A phenylalanine sits in a glycine-rich surface loop of V-type proton ATPase subunit E from Planctomycetota, and our starting antibody Fv gathers both of its chains around that ring. All structures and outcomes here are model predictions, and none comes from an experiment.

The target sequence: MDAEQVVDKILSEARAEAEAIRSEAQGQADEDRSRLQEELDAFEAETKRLADQAAEDRRARMLAAARMENRKAELTAKVELLNEVFEKAAERLAALEDDEYRDFMADLMARAVETGDEKIIVGRDETRIDDRVIKAVNRQLGPGFKGNLQLASDRADIRGGFILRRGKIQTNVSIDVLVGQTREDMEPEVVAMLFGAPEPQAESSSETQEQD

The starting antibody: VH: DVQLQESGPSLVKPSQTLSLTCSVTGDSIDDGYWSWIRKFPGNRLEYMGYVFFGGDTGYNPSLKSRISITRDTSKNQYYLDLNSVTTEDTATYYCANGNLDYWGQGTLVTVSA VL: DIVLTQSPATLSVTPGNSVSLSCRASQSVGKFLHWYQQKSHESPRLLIKYISESASGIPSRFRGRGRGTRFRLSINSVETEDFGMYFCQQSYSDLFTFGGGTKLEIK

Computed backbone of the complex, before any changes:
Amino acid sequence: MDAEQVVDKILSEARAEAEAIRSEAQGQADEDRSRLQEELDAFEAETKRLADQAAEDRRARMLAAARMENRKAELTAKVELLNEVFEKAAERLAALEDDEYRDFMADLMARAVETGDEKIIVGRDETRIDDRVIKAVNRQLGPGFKGNLQLASDRADIRGGFILRRGKIQTNVSIDVLVGQTREDMEPEVVAMLFGAPEPQAESSSETQEQD
Amino acid sequence: DVQLQESGPSLVKPSQTLSLTCSVTGDSIDDGYWSWIRKFPGNRLEYMGYVFFGGDTGYNPSLKSRISITRDTSKNQYYLDLNSVTTEDTATYYCANGNLDYWGQGTLVTVSA
Amino acid sequence: DIVLTQSPATLSVTPGNSVSLSCRASQSVGKFLHWYQQKSHESPRLLIKYISESASGIPSRFRGRGRGTRFRLSINSVETEDFGMYFCQQSYSDLFTFGGGTKLEIK
Repeated sequence: MDAEQVVDKILSEARAEAEAIRSEAQGQADEDRSRLQEELDAFEAETKRLADQAAEDRRARMLAAARMENRKAELTAKVELLNEVFEKAAERLAALEDDEYRDFMADLMARAVETGDEKIIVGRDETRIDDRVIKAVNRQLGPGFKGNLQLASDRADIRGGFILRRGKIQTNVSIDVLVGQTREDMEPEVVAMLFGAPEPQAESSSETQEQD
Repeated sequence: DVQLQESGPSLVKPSQTLSLTCSVTGDSIDDGYWSWIRKFPGNRLEYMGYVFFGGDTGYNPSLKSRISITRDTSKNQYYLDLNSVTTEDTATYYCANGNLDYWGQGTLVTVSA
Repeated sequence: DIVLTQSPATLSVTPGNSVSLSCRASQSVGKFLHWYQQKSHESPRLLIKYISESASGIPSRFRGRGRGTRFRLSINSVETEDFGMYFCQQSYSDLFTFGGGTKLEIK
């Protein structure tokens, strides 16, 4: 073997080994890159899934809160309108024509009297419930001290109507009390007239609360 | 003050009509109830009846067909007529208001042949 | 008819002593029971209305009490002017009725 042939063989084997090392390293780098790309793709997919879930959860919470706020506002507006209806009813009762007011109040007084000797307290500005009304009610109640009502010397802070007093017992038959009592009886009917019939609520903890 | 005064005969024959007048001062008989009461010998009081605002009347059932109570608001007077009297109708007759808190002096009527 | 039964029929008392007169109704008359005094040659005088309420000008020695069907008139420290007849009367019915009376006389 010539010295030049030995040198060529050594260089050829070194280049072949270098090429093998480079090829193996490239193969390892390609596998590492492919594994990292799979990890990045999985991370991006999971991150997107978590972000989409969080966005959906936030949207659902915001919509529920908005529905609650809208329901609260709607209930407040309905209550305010109901208050206006019954306040207007009280105003109309107080504004009845004098003869109609006297007849209405006389009839109420006759029905509300228990013993016939009550004192009748009227409002500070009252001019329509007077001695004529009391006399008429006393005649209706009858003789023998059955009709023995008298106007009280003291007045009350009421817009209209009267208060029956006997000793320590008082019965309030003022316009505002009458309208308040009527409201308790008629509120579902008025709600239906103003807002339509209420629908049953499936989410209610009380089966009757949302049917009024 | 309300004052009531009875007037009429003190002697009436059996089977006749006893007629009495009550004259009222200090109040109008146009308002309220106005009554007749009698007191027999032996101190028994009997409510006879009333005339009411508008001329309506209420009578003791024991006197039903014999009694009439009427009024004349222009004279401020009201009247008792008791028909077909007997000696059992001998009594002191009083007029009074509806609550019986104002009374006349009373008038004794004797039913005797 | 609502029958009012008064007892006793006669009550003898020395002036200065106290007495109680009874009235019993055949049915409840509510508050519509009243007391009258009648002296000789006078008209009946309202003493007490609504069981216990004094009429105008009536001395405080006259007091009424009762409920339902049983009622009493009390006279504390009887005076010589108090002698006479006492009647209870009901106005619960439009047919008013009177008790038979109690004669209060000097002992």

Numbering runs sequentially along each chain, without an antibody numbering scheme. The ring is the target's Phe145, in a loop running from Gly142 to Asn148. Helical Lys135, Asn138 and Arg139 lie on the heavy-chain side of the site, while Glu114, Thr115, Asp117 and Arg166 lie on the light-chain side. Each step mutates the best design so far, which we call the template.

We begin with heavy-chain asparagine 99 to glycine and light-chain lysine 31 to glutamate. Asn99, in CDR-H3, rests against the target's Phe145 and hydrogen bonds to the backbone there and at Gly144. Lys31 forms a salt bridge with the target's Asp117, close to the like charge of Arg166.

With these mutations in place, the binder is predicted to fall far short of the template, and it has no reliable pose. Either could be responsible: glycine has no side chain to offer the loop, and glutamate may repel Asp117.

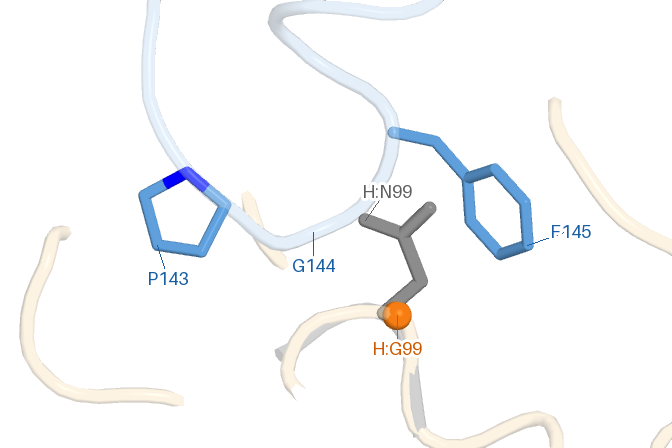
Heavy-chain asparagine 99 to glycine, overlaid on the template's pose by Pro143, Gly144 and Phe145, with the old side chain in gray, the new residue in orange and target residues in blue. In every panel, a dashed line is a polar contact in that particular model; a bond that most other predictions lack is treated as absent in the text.

Next come heavy-chain tyrosine 33 to leucine and phenylalanine 52 to arginine. Tyr33 lies against the target's Gly142 and Pro143, and Phe52 grazes its Arg139.

For this binder, the pair is expected to hinder binding. The pose is too uncertain to read, but leucine gives up a flat ring that suits proline, and the new arginine may bring positive charge too close to Arg139.

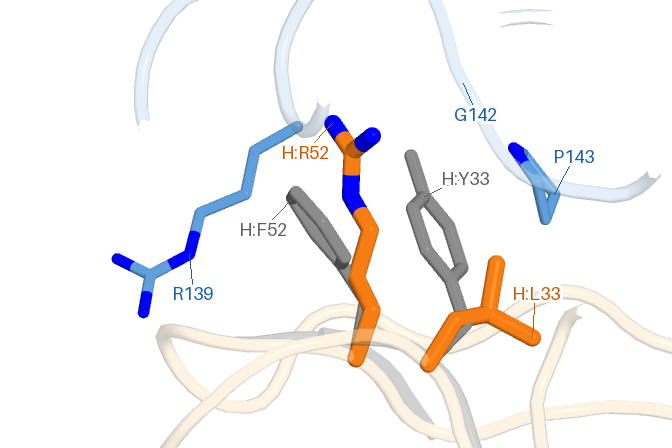
Heavy-chain tyrosine 33 to leucine and phenylalanine 52 to arginine, overlaid on the template's pose near Arg139, Gly142 and Pro143.

In CDR-L2, we take light-chain tyrosine 50 to histidine and glutamate 53 to tyrosine. Tyr50 contacts the target's Asp117 and Phe145, hydrogen bonding to the Phe145 backbone and to Asn148. Glu53 sits near Asp117, acid beside acid.

Modelled binding by this variant resembles that of the template. His50 keeps the packing and bonds to the backbone of Thr115 and Phe145, while Tyr53 leans on Arg166. One polar ring seems able to stand in for another, and removing the like-charge pairing brings no net gain. The template stays.

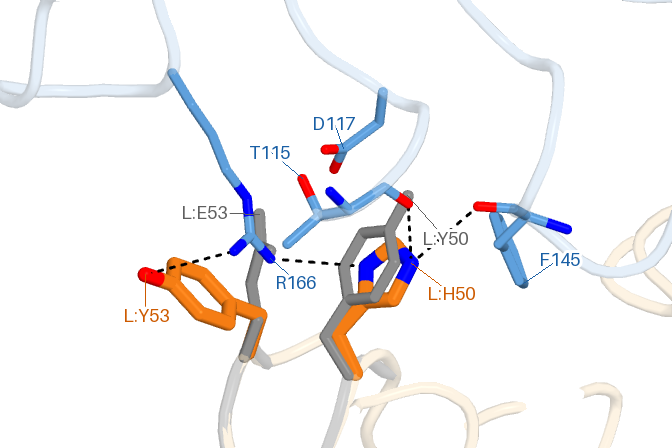
Light-chain tyrosine 50 to histidine and glutamate 53 to tyrosine, with the template overlaid on the new pose by Thr115, Asp117, Phe145 and Arg166.

The next step is light-chain tyrosine 50 to serine alone, removing the ring that touches Asp117, Phe145 and Asn148.

With serine in place, the binder matches the template in predicted binding. Ser50 only brushes Phe145, and light-chain Asp94 picks up contact with Pro143. Tyr50 is evidently less important than its contacts suggest, perhaps because other residues still surround Phe145. With nothing gained, we keep it.

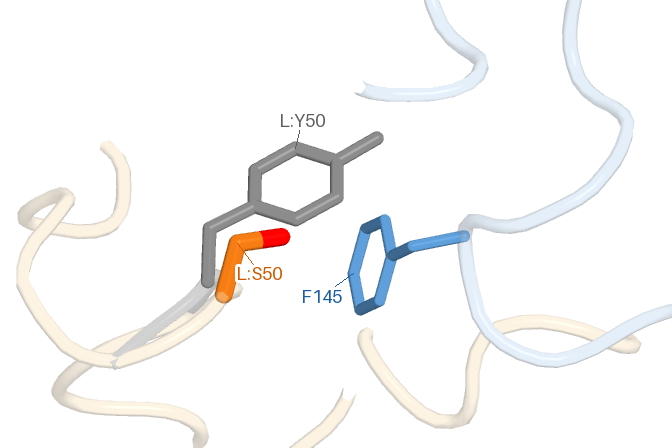
Light-chain tyrosine 50 to serine, with the template overlaid on the new pose beside Phe145.

Back in CDR-H3, we try heavy-chain asparagine 99 to histidine and aspartate 101 to leucine. Both original residues touch the target's Phe145, and Asn99 also bonds to the loop's backbone.

These mutations are computed to hinder binding severely, leaving no trustworthy pose. Leucine might seem a natural neighbor for phenylalanine, but any benefit is hidden. Histidine may be unable to reproduce the amide's hydrogen bonds, or losing Asp101 may unsettle CDR-H3.

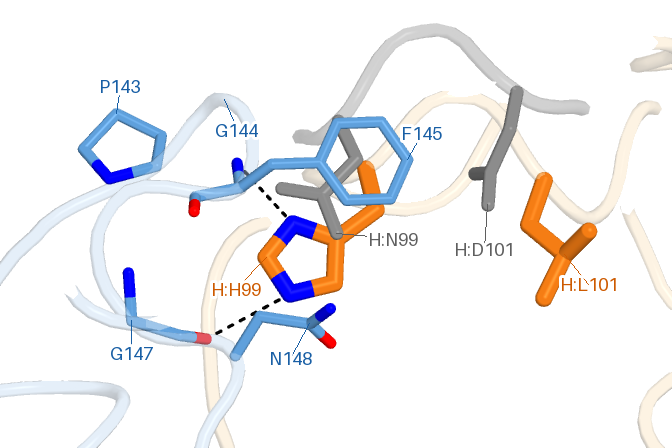
Heavy-chain asparagine 99 to histidine and aspartate 101 to leucine, by the target loop from Pro143 to Asn148.

Now we combine light-chain tyrosine 50 to threonine with phenylalanine 96 to tyrosine. Tyr50 flanks the target's Phe145, while Phe96, in CDR-L3, covers Pro143 and Gly144.

Predicted binding by this variant trails that of the template, and its placement is uncertain. Since serine is tolerated at position 50, suspicion leans toward Tyr96, whose hydroxyl may lack room. Threonine's branched shape could also be at fault.

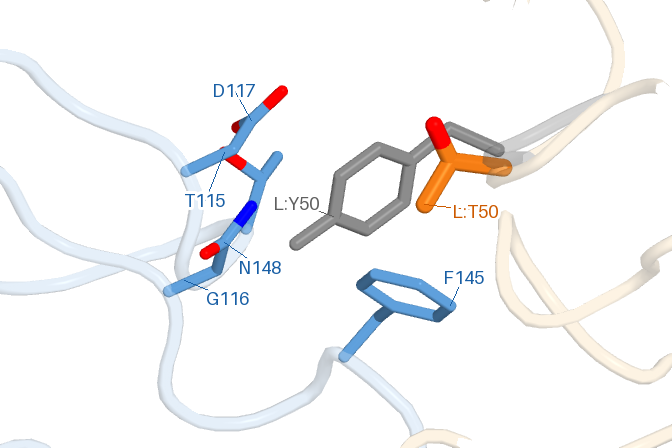
Light-chain tyrosine 50 to threonine, overlaid on the template's pose near Thr115, Asp117, Phe145 and Asn148.

Another pairing takes heavy-chain asparagine 99 to glutamine and light-chain serine 93 to lysine. Asn99 holds the backbone of the target's Gly144 and Phe145, and Ser93 just reaches its Lys146.

With both in place, the binder is expected to underperform the template. No dependable pose emerges. Glutamine keeps the amide but carries it one carbon farther, possibly overshooting the backbone, while Lys93 may be repelled by Lys146.

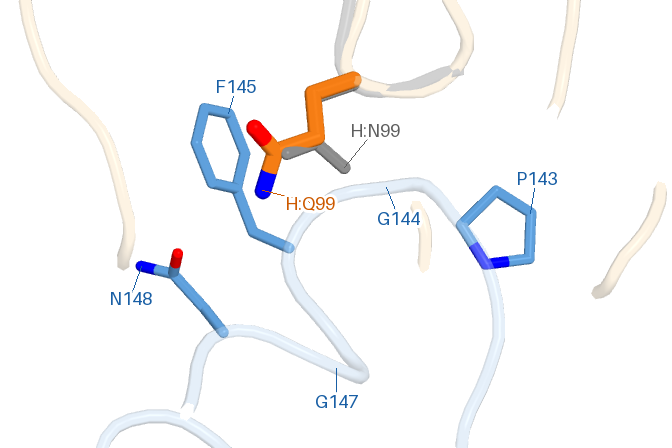
Heavy-chain asparagine 99 to glutamine, overlaid on the template's pose by Gly144, Phe145 and Asn148.

We then try light-chain tyrosine 50 to methionine and serine 91 to arginine. Tyr50 lies against the target's Asp117 and Phe145. Ser91 nestles against Gly144, bonding to that residue's backbone and, through its own backbone, to Lys146.

For this binder, the combination hinders predicted binding badly, and the pose cannot be trusted. Arg91 is the likelier cause, since position 50 has accepted other residues and a long, charged side chain would struggle to fit where serine meets the loop so closely.

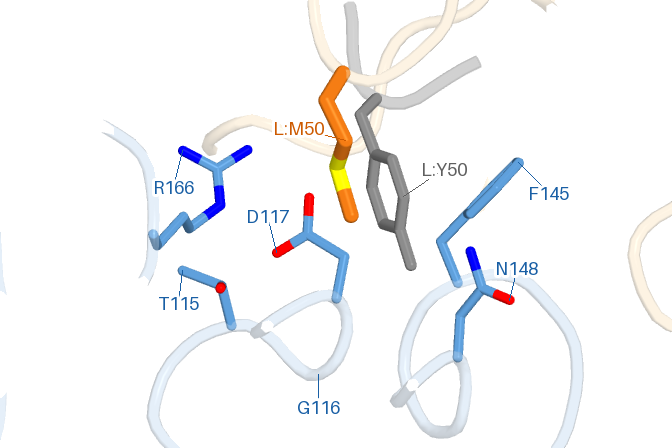
Light-chain tyrosine 50 to methionine, near Thr115, Asp117, Phe145, Asn148 and Arg166.

Over in CDR-H1, the mutations are heavy-chain aspartate 31 to serine and glycine 32 to serine. Asp31 forms salt bridges with the target's Lys135 and Arg139, and Gly32 skims Arg139.

This variant's computed binding is comparable to the template's. Ser31 hardly reaches Lys135 and Ser32 makes no lasting contact. Heavy-chain Asp56 now pairs with Arg139, however, and heavy-chain Tyr33 and Tyr50 gain contacts with Asn138 and Pro143, respectively. These may offset the lost salt bridges. The template is unchanged.

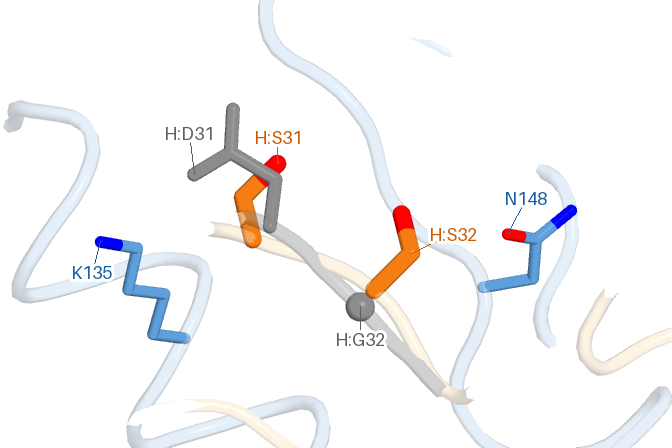
Heavy-chain aspartate 31 to serine and glycine 32 to serine, with the template overlaid on the new pose and Lys135 and Asn148 drawn.

Next are light-chain phenylalanine 32 to methionine and glutamate 53 to arginine. Phe32, in CDR-L1, lies against the target's Phe145 and Lys146, while Glu53 faces Asp117.

With this pair in place, the binder underperforms the template in the model. Met32 touches Thr115 instead of the central loop. Arg53 gains a salt bridge to Asp117 but also presses against Arg166. Trading one repulsion for another may cancel the benefit, and methionine may miss the support a ring gives Lys146.

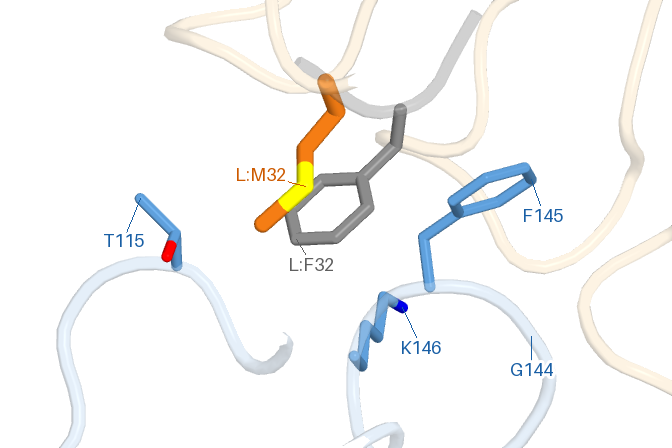
Light-chain phenylalanine 32 to methionine, among Thr115, Gly144, Phe145 and Lys146.

At the same position we try light-chain phenylalanine 32 to tyrosine, adding a hydroxyl to the ring that contacts Phe145 and Lys146.

This mutation is predicted to help binding. Tyr32 gives up Phe145 but stays against Lys146 and hydrogen bonds to the backbone of Thr115, plausibly tying neighboring target loops to one side chain. Elsewhere, heavy-chain Tyr50 settles on Pro143 and heavy-chain Asp56 pairs with Arg139, although heavy-chain Asn99 loses its bond to Gly144. Light-chain Tyr32 joins the template.

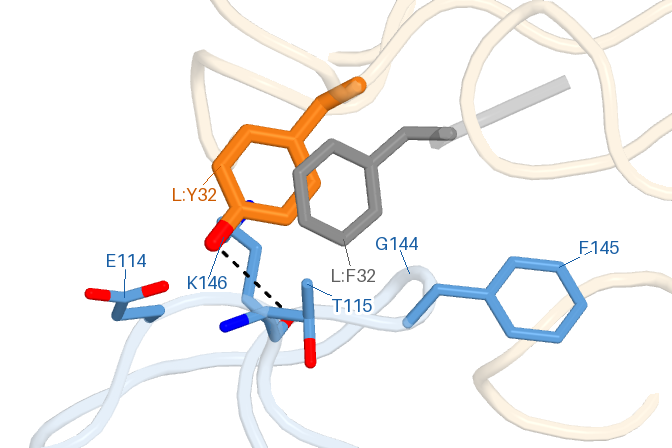
Light-chain phenylalanine 32 to tyrosine, near Glu114, Thr115, Gly144, Phe145 and Lys146.

On this template we make heavy-chain tyrosine 50 to phenylalanine and asparagine 99 to serine. This Tyr50, in CDR-H2, rests on the target's Pro143. Asn99 still touches Phe145 and bonds to its backbone.

Expected binding by the variant lags far behind that of the template. Phe50 keeps the proline contact, but Ser99 lies against Gly144 and Phe145 without the hydrogen bond. Light-chain Ser91 also lets go of Gly144, and light-chain Tyr32 loses its bond to Thr115. Serine may be too short to anchor the loop, though the missing hydroxyl at position 50 could contribute.

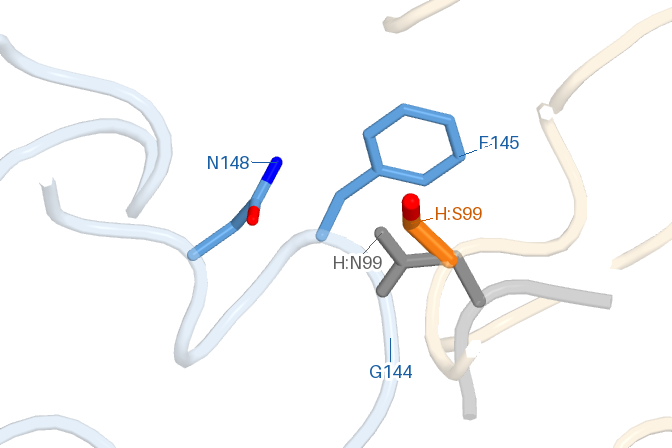
Heavy-chain asparagine 99 to serine, beside Gly144, Phe145 and Asn148.

We turn to heavy-chain phenylalanine 52 to tyrosine and light-chain phenylalanine 96 to leucine. In this template Phe52 leans on the target's Arg139, and Phe96 covers Pro143 and Gly144.

With these in place, the binder is predicted to outperform the template. Tyr52 lies along Asn138 and Arg139 and bonds to the backbone of Lys135 and Arg139, while Leu96 makes only glancing contact with the loop. Heavy-chain Tyr50 gains a bond to Arg139 and heavy-chain Asn99 one to Asn148, though light-chain Asp94 loses its salt bridge with Lys146. The added hydroxyl is an appealing explanation, but the smaller leucine may also let the loop settle. Both mutations carry forward.

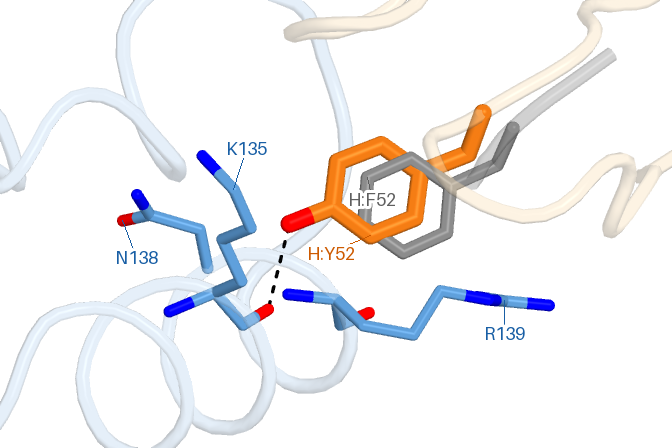
Heavy-chain phenylalanine 52 to tyrosine, by Lys135, Asn138 and Arg139.

The following step is heavy-chain tyrosine 50 to tryptophan. Tyr50 now touches the target's Arg139 and Pro143 and hydrogen bonds to the arginine.

For this binder, the mutation is binding-neutral in the model. Trp50 keeps contact with both residues but drops the hydrogen bond. Either that bond adds little or the broader ring compensates, and the template keeps its tyrosine.

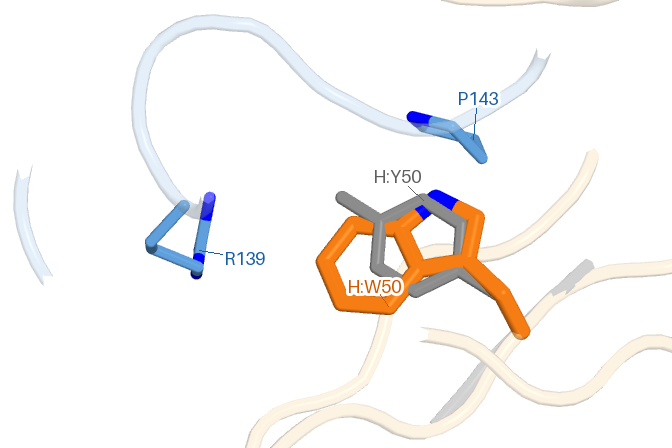
Heavy-chain tyrosine 50 to tryptophan, next to Arg139 and Pro143.

The best design therefore carries light-chain Tyr32 and Leu96 with heavy-chain Tyr52. Its predicted binding is far better than that of the starting antibody, with moderate confidence in the modelled interface.

Its sequence: VH: DVQLQESGPSLVKPSQTLSLTCSVTGDSIDDGYWSWIRKFPGNRLEYMGYVYFGGDTGYNPSLKSRISITRDTSKNQYYLDLNSVTTEDTATYYCANGNLDYWGQGTLVTVSA VL: DIVLTQSPATLSVTPGNSVSLSCRASQSVGKYLHWYQQKSHESPRLLIKYISESASGIPSRFRGRGRGTRFRLSINSVETEDFGMYFCQQSYSDLLTFGGGTKLEIK

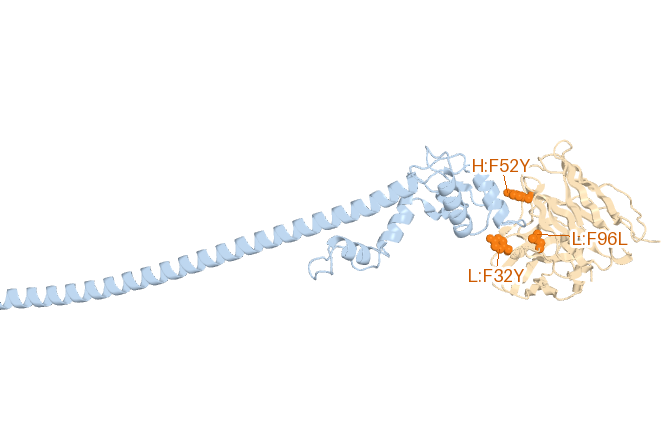
The whole final complex, with the target in pale blue, the binder in pale orange and side chains that differ from the start as orange spheres.

For this target, the predictions favor a close fit to the loop around Phe145, with hydrogen bonds to its backbone. Heavy-chain Asn99 supplies a short amide and light-chain Ser91 a small hydroxyl. Every variant that replaces either loses ground, although each also carries a second mutation. Heavy-chain Asp101 and light-chain His34, Leu46 and Lys49 help enclose the ring.

On the flanks, the predictions favor tyrosines that both pack and reach target backbone: light-chain 32 toward Thr115 and Lys146, and heavy-chain 52 and 33 toward Arg139 and its neighbors. Heavy-chain 50 accepts tyrosine or tryptophan over Pro143, and light-chain 96 can be leucine. Light-chain 50 and heavy-chain 31 appear more forgiving. The things to avoid, judging from paired mutations, are bulk at light-chain 91, a different side chain at heavy-chain 99, and new charges beside like charges on the target, particularly where Asp117 and Arg166 sit close together.